The target is a bacterial CENP-V/GFA domain-containing protein. Its site spans several strands and the neighbouring helical and loop segments, with hydrophobic patches set among charged side chains.

Target sequence: MVEILKSTCHCGAVELALTVPDGLKNPRRCNCSICSRKGAVVASVKLENLEVVKGREFLTEYSFNTHTAKHYFCKVCGIYTHHRRRSDPSEYGVNIACIDGVLIEDYLDVECSDGRNAHPSDI

Starting antibody Fv: VH: QITLKESGPTLVKPTQTLTLTCTFSGFSLEKEAGKISWIRQPPGKALEWLASINRFDLKVNNPSLKSRLTVTKDTSKNQVVLTMTNMDPVDTATYYCARAKFREEGRWTLDVWGQGTLVTVSS VL: DIQMTQSPSSLSTSVGDRVTITCRASQGIKNYLAWYQQKPGKAPKLLIYAADKLESGVASRFSGSGSGTDFTFTISSLQPEDVATYFCQQVFSYPNTFGQGTKLEIK

Computed backbone of the complex, before any changes:
């Protein structure tokens, strides 16, 4: 059966439902300017497979430069929950640390994408 | 051509449970990104969104109706079923099912509606 | 819940006239707004999604604009077949609430 994962910010104001037909795909870090500051491990989810089931009004959107990528944070507790990917706008990146049952210790050794060189104007 | 049709009782007594079936054709909930939503319209009043269910069994209910609503699906029959408990005369309305089409970034719009069925709740 | 308030509640005007209907959200909803047409005794029909995008097969005399809290629906030149009730719906936050509707009639 297809798994539906629950993702929440720290304060619980924002809740996402993530449909992951093939499980969490490609957990990774990125070394670009904003990803370095977020420090998150992310996985990809198709746009139609992420639902904001609670608290869309508490999401703050941040974008910069070309405004292609859109980064979402809970405005109450500050937690980054997801972003619309610049390199593939048909997908979100999701902060896996917000997913129920995810232990960050299990993701210490993930690959790091070279966003610094792929998007040099994103300083 | 996409069509949806609501079926079920047209008269229900107070306290009874309403069960409505949405039968649809021209698309497959199993194969396509989409949802079936239930909406009602009391006579002379605004439309009220009730609930939705997607192909992965993700359900979202209107919180004002709490646990009165249950939505289930049978994808092999192209059917979605709404169950609403403890009916009251204020629940008298035309009940619609509709397809919600994914647009982008959480935008789901009701692009095809059934004809609706009037349900009267009276002793 | 986000309340959607439409203006006017009813409107009577002449064929060929420009029609404007407004919808105001009780809080910001970006462009998460749709417009529907409902003719008497019929189901609603989607006209506009994402505040300003015309649904496929919908006549070009219909348009929408706005973002945030204030939205406008326009019929550039009213036709006899446009007699209907028009609704906005926010799709930003659950429950996805509708405006109360604007009944459009021809004089």
């Amino acid at each position: 059966m297809v798994e539906i994962l629950k993702s929440t910010c720290h304060c619980g104001a924002v809740e996402l439902a993530l449909t992951v037909p093939d499980g969490l795909k490609n957990p990774r870090r990125c070394n670009c300017s904003i990803c370095s500051r977020k420090g998150a491990v992310v996985a990809s989810v198709k746009l139609e497979n992420l639902e904001v089931v609670k608290g869309r009004e508490f999401l703050t959107e941040y974008s910069f430069n070309t405004h292609t990528a859109k980064h979402y944070f809970c405005k109450v507790c500050g937690i980054y929950t997801h972003h619309r990917r610049r390199s593939d706008p048909s997908e979100y990146g999701v902060n896996i640390a917000c997913i129920d049952g995810v232990l960050i210790e299990d993701y210490l050794d993930v690959e790091c994408s070279d966003g610094r060189n792929a998007h040099p104007s994103d300083i | 051509q996409i069509t949806l049709k609501e079926s079920g009782p047209t008269l229900v007594k107070p306290t009874q449970t309403l069960t409505l079936t949405c039968t649809f054709s021209g698309f497959s909930l199993e194969k396509e990104a989409g949802k079936i939503s239930w909406i009602r319209q009391p006579p002379g009043k605004a439309l009220e969104w009730l609930a939705s269910i997607n192909r992965f069994d993700l359900k979202v209910n209107n919180p004002s109706l709490k646990s009165r609503l249950t939505v289930t699906k049978d994808t092999s029959k192209n059917q979605v079923v709404l169950t609403m408990t403890n009916m009251d005369p204020v629940d008298t309305a035309t009940y619609y099912c509709a397809r919600a089409k994914f647009r982008e970034e959480g935008r789901w719009t009701l692009d095809v509606w059934g004809q609706g069925t009037l349900v009267t709740v009276s002793s | 819940d986000i309340q959607m308030t439409q203006s006017p509640s009813s409107l009577s005007t002449s064929v060929g006239d420009r029609v404007t209907i407004t919808c105001r959200a009780s809080q910001g909803i970006k462009n998460y707004l749709a417009w529907y047409q409902q003719k008497p005794g019929k189901a609603p029909k989607l006209l506009i999604y994402a505040a300003d995008k015309l649904e496929s097969g919908v006549a070009s005399r219909f348009s929408g604009s706005g973002s945030g809290t204030d939205f406008t629906f326009t019929i550039s030149s009213l036709q006899p077949e446009d007699v209907a009730t028009y609704f906005c719906q926010q799709v930003f936050s659950y429950p996805n609430t509708f405006g109360q509707g604007t009944k459009l009639e021809i004089k």

Binding was never measured; all structures and rankings here are computational predictions. Numbering is sequential along each chain rather than by an antibody scheme, and binder residues are labelled heavy or light.

In the starting model, CDR-H2 lay over target V2, A17 and T19, CDR-H3 reached target L47, E48 and R84, and the light chain covered target R56 and E57. Both chains met at target E51, which formed a salt bridge with heavy K35 and hydrogen bonds with heavy W108 and light Y94. Each mutant was compared with its parent, the best design up to that point.

Heavy V60E, in CDR-H2, ranked far lower than the starting design. The valine had only grazed target V53, yet the mutant could not be placed on the target with confidence. So slight a contact hardly explains the drop, although a carboxylate beside a nonpolar side chain may have been costly to desolvate.

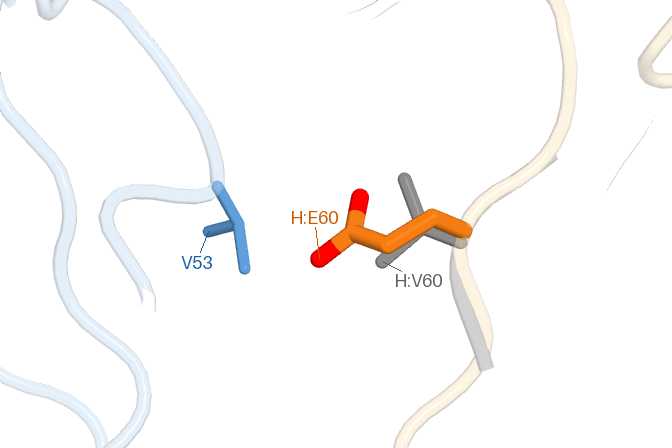
Heavy V60E is overlaid on the parent's pose near target V53, with the old side chain gray, the new one orange and target residues blue. The close-ups each come from a single predicted structure, whose polar contacts are dashed; some don't hold up in repeat predictions, and the text doesn't count them.

Heavy E104L/light Y94R ranked far below the parent. In CDR-H3, heavy E104 had formed a salt bridge with target R84, while in CDR-L3, light Y94 had hydrogen-bonded to target E51 and rested against V53. The mutant had no reliable pose. Leucine cannot form a salt bridge, and arginine lacks tyrosine's ring, but the two effects could not be separated.

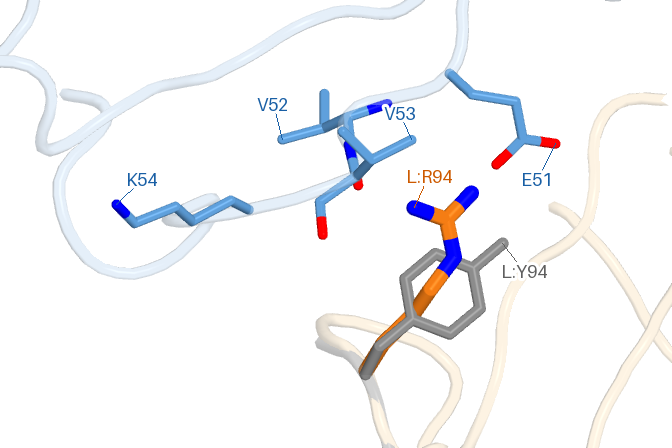
Light Y94R is superimposed on the parent's pose beside target E51, V52, V53 and K54.

Heavy F56N/light S93T also ranked far lower. The CDR-H2 phenylalanine had covered target V2 and T19, whereas the CDR-L3 serine had merely brushed target E57. No trustworthy complex emerged. Putting a small polar amide on a largely nonpolar patch seems the likelier cause, though neither substitution was tested alone.

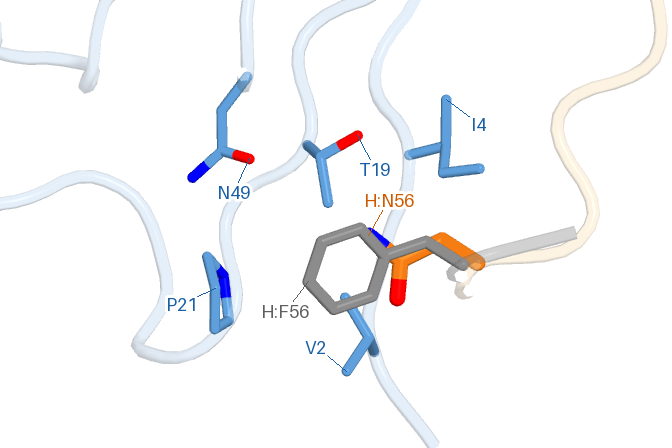
Heavy F56N is laid onto the parent's pose among target V2, I4, T19, P21 and N49.

Heavy F56Y/L58W ranked higher and became the parent. Heavy Y56 kept the contacts with target V2 and T19 and added P21; heavy W58 kept target A17 and E51 and added I4. The larger aromatic side chains probably let CDR-H2 cover this patch more fully, with the credit belonging to the pair. The gain came although light K30 lost its salt bridge to target E61 and light Y94 its packing against target V53.

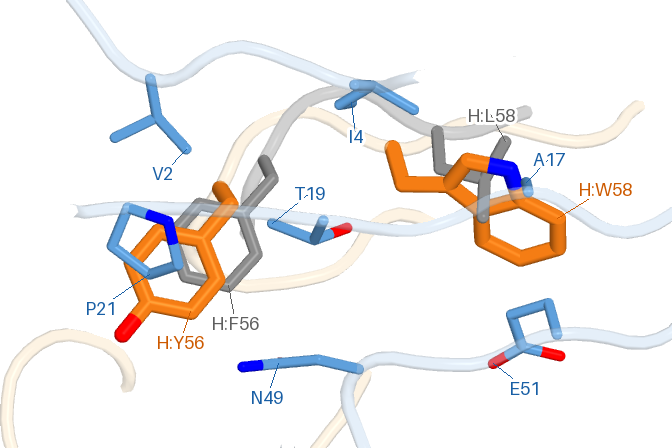
Heavy F56Y/L58W is shown with target V2, I4, A17, T19, P21, N49 and E51.

With heavy E105W, the design ranked far lower. This CDR-H3 glutamate had accepted hydrogen bonds from target Y72 and Y92 and paired with R84, surroundings well suited to a carboxylate. The mutant's placement was uncertain, presumably because a bulky, neutral indole could not reproduce that network.

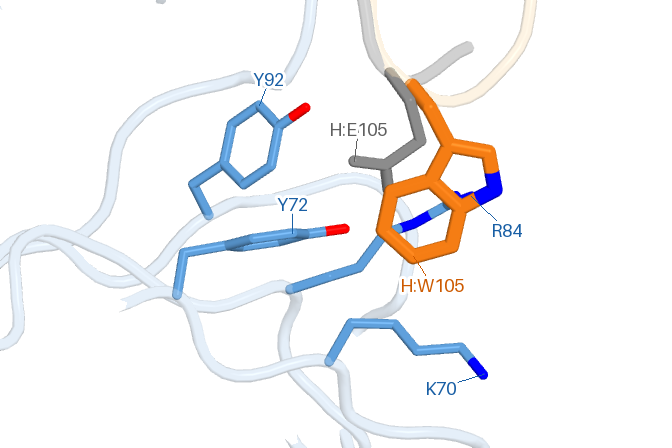
Heavy E105W appears with target K70, Y72, R84 and Y92.

Heavy F102Y/light Y32E ranked lower. In CDR-H3, the new tyrosine lay against target L47 and E48 just as phenylalanine had. In CDR-L1, glutamate formed a salt bridge with target R56, replacing the packing and hydrogen bond of light Y32, and light K30 now sat near that same arginine. Lost ring packing and repulsion between positive charges may have outweighed the new ion pair, but the heavy substitution could also have contributed.

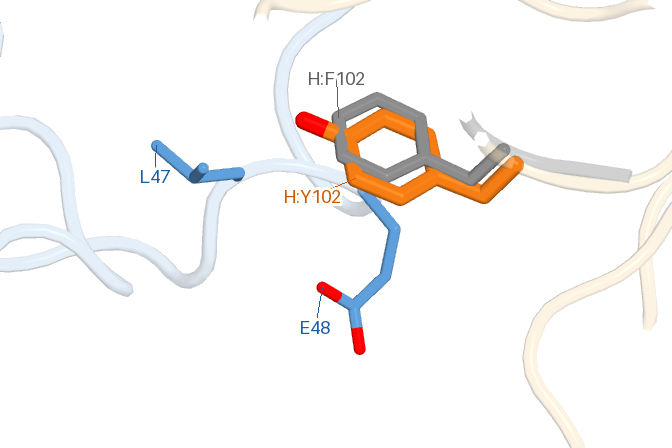
Heavy F102Y is shown beside target L47 and E48.

Heavy Y56W/light F92E ranked far lower and gave no dependable pose. Heavy Y56 had covered target V2, T19 and P21. Light F92, in CDR-L3, had lain against target R56 and E57, with a backbone hydrogen bond to R56. Tryptophan may have been too large for its patch, or glutamate may have sacrificed packing while bringing negative charge near target E57.

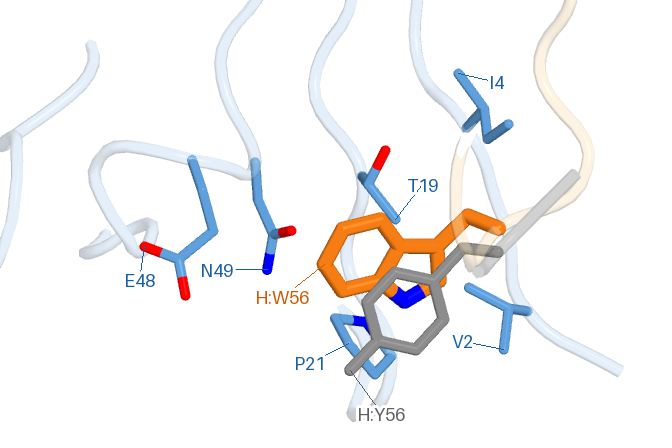
Heavy Y56W is overlaid on the parent's pose with target V2, I4, T19, P21, E48 and N49.

Heavy R103M, in CDR-H3, ranked higher and was carried forward. Neither arginine nor methionine touched the target consistently, and neighbouring heavy E104 lost its salt bridge to target R84. The contacts do not explain this gain; an effect on the loop's shape or charge is possible.

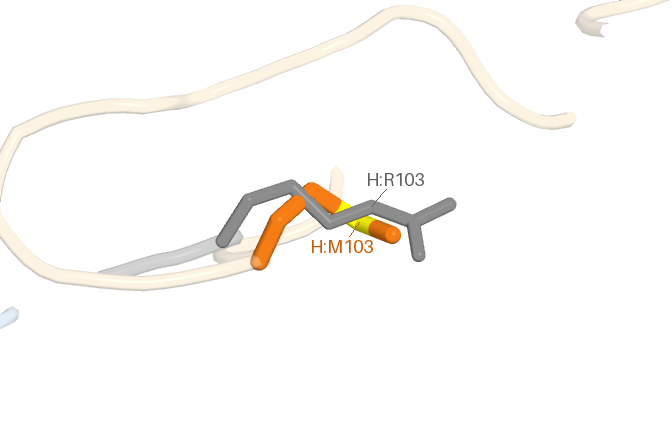
Heavy R103M is shown with no target residue near enough to draw.

Heavy F102M ranked higher again, giving a new parent. Methionine retained the contacts with target L47 and E48. Elsewhere, heavy E105 gained packing against target R84, and heavy W108 lost its hydrogen bond to target E51. A flexible hydrophobic side chain may have covered the same surface while allowing CDR-H3 to settle differently.

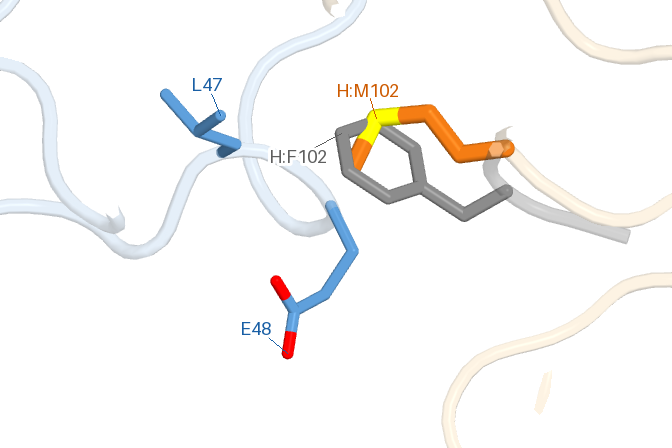
Heavy F102M appears next to target L47 and E48.

Heavy V60L ranked about level with the parent and was not kept. Neither residue made a lasting target contact. Heavy W108 regained its hydrogen bond to target E51, while heavy W58 lost contact with target A17. Set beside the earlier glutamate, this suggests that the position tolerated nonpolar bulk better than negative charge, although the parents differed.

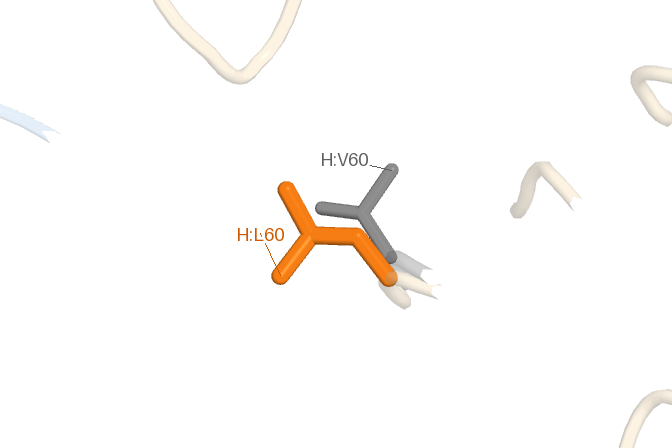
Heavy V60L is shown without target residues, none being close enough to draw.

Heavy W108D ranked far lower. The CDR-H3 tryptophan had rested on target E48, whereas aspartate placed a negative charge close to target E51. The pose shifted: heavy M102 left target L47, and heavy E105 lost its hydrogen bond to target Y72 and its packing with R84. New contacts from heavy E104 and R107 did not compensate. Repulsion and the missing ring probably both mattered.

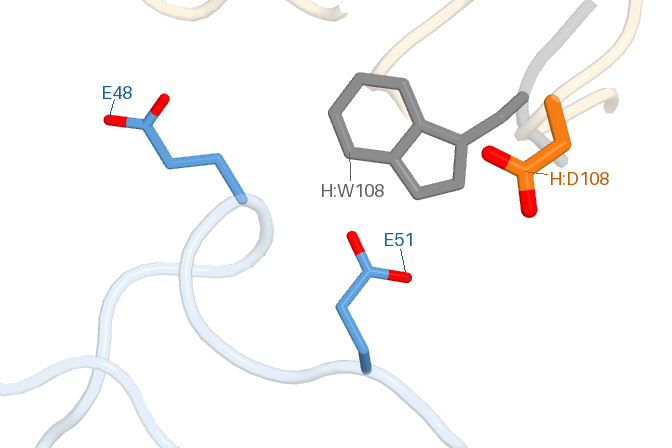
Heavy W108D is drawn with target E48 and E51.

For heavy E105V, the ranking was lower. Valine touched target L47 and R84 but could supply neither the salt bridge to R84 nor the hydrogen bonds to Y72 and Y92. Heavy M102 also lost contact with target E48, which gained a salt bridge from heavy R55. Nonpolar contact was apparently a poor exchange for the glutamate's polar network.

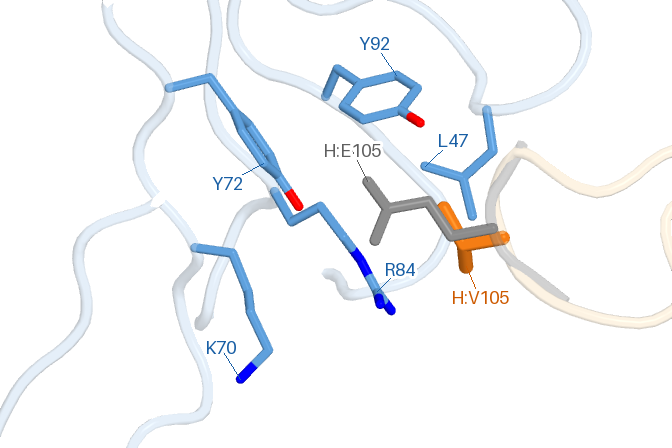
Heavy E105V is shown among target L47, K70, Y72, R84 and Y92.

Heavy E105Y likewise ranked lower than the parent. Tyrosine lay against target L47, R84 and Y92 and hydrogen-bonded to the backbone of P89, with the same changes around target E48 as in the valine mutant. Three neutral replacements of different sizes had now fallen short, suggesting that the carboxylate mattered more here than the surface covered.

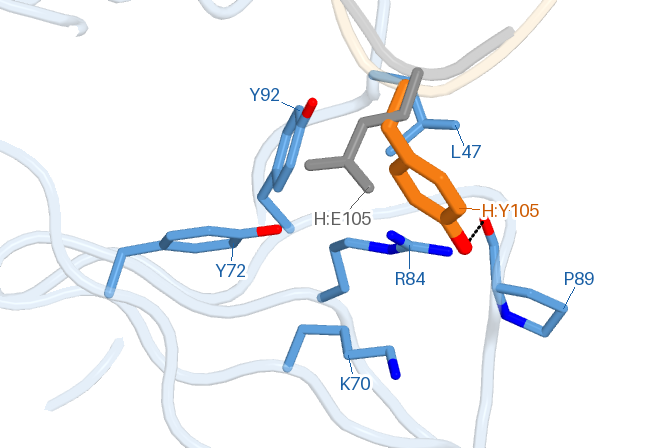
Heavy E105Y appears with target L47, K70, Y72, R84, P89 and Y92.

Heavy W58M/W108H ranked far lower. Methionine still reached target I4, A17 and E51, but histidine gave up the packing against target E48 and only skimmed E51. Light Y32 lost its hydrogen bond to target R56, while heavy R55 gained a salt bridge to target E48. The contacts and the earlier aspartate mutant point toward heavy position 108, without excluding a cost from losing the other indole.

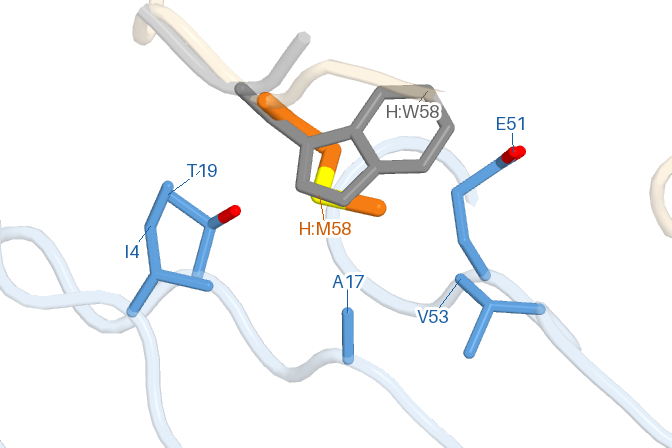
Heavy W58M is shown with target I4, A17, T19, E51 and V53.

Light Y94Q ranked lower. The tyrosine had hydrogen-bonded to target E51, whereas glutamine held no steady contact, and new packing between heavy W58 and target V53 did not make up the difference. Glutamine can donate hydrogen bonds, but it probably lacked the reach and rigidity to deliver one here.

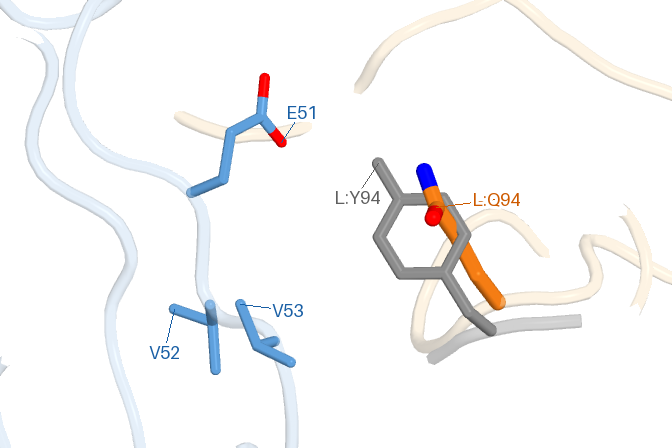
Light Y94Q is drawn beside target E51, V52 and V53.

The best design overall carried heavy F56Y/L58W/F102M/R103M with an unchanged light chain. It ranked far higher than the start, and its interface was predicted with confidence.

Final design: VH: QITLKESGPTLVKPTQTLTLTCTFSGFSLEKEAGKISWIRQPPGKALEWLASINRYDWKVNNPSLKSRLTVTKDTSKNQVVLTMTNMDPVDTATYYCARAKMMEEGRWTLDVWGQGTLVTVSS VL: DIQMTQSPSSLSTSVGDRVTITCRASQGIKNYLAWYQQKPGKAPKLLIYAADKLESGVASRFSGSGSGTDFTFTISSLQPEDVATYFCQQVFSYPNTFGQGTKLEIK

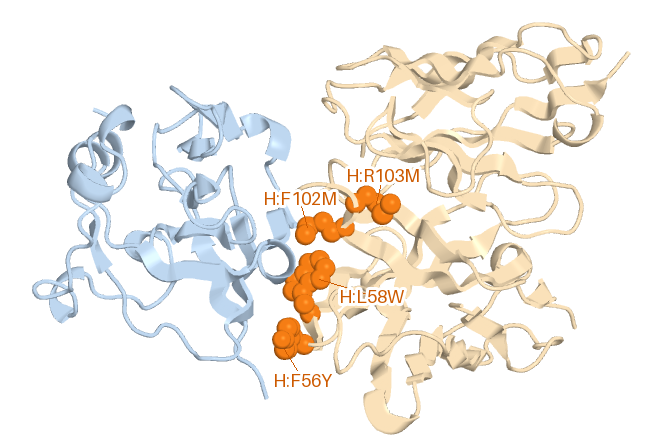
The whole final complex shows the target in pale blue and the binder in pale orange, with the side chains of heavy F56Y/L58W/F102M/R103M as orange spheres.

Against this target, the predictions favored broad side-chain packing combined with a few well-placed polar groups. In CDR-H2, that meant tyrosine at heavy 56 together with tryptophan at heavy 58, covering target V2, I4, A17, T19 and P21. In CDR-H3, it meant methionine at heavy 102 against target L47 and E48, tryptophan at heavy 108 against target E48, and glutamate at heavy 105 among target Y72, R84 and Y92. Methionine was preferred to arginine at heavy 103, despite making no steady contact.

Target E51 was best served by keeping tyrosine at light 94, alongside heavy K35, which was never varied. The aromatic light Y32 and F92 covered target R56, though each was replaced only in a double mutant. The predictions argued against acidic residues at heavy 60 or 108, neutral replacements at heavy 105, and, less certainly where substitutions were paired, trading the interface's large aromatic rings for smaller polar side chains.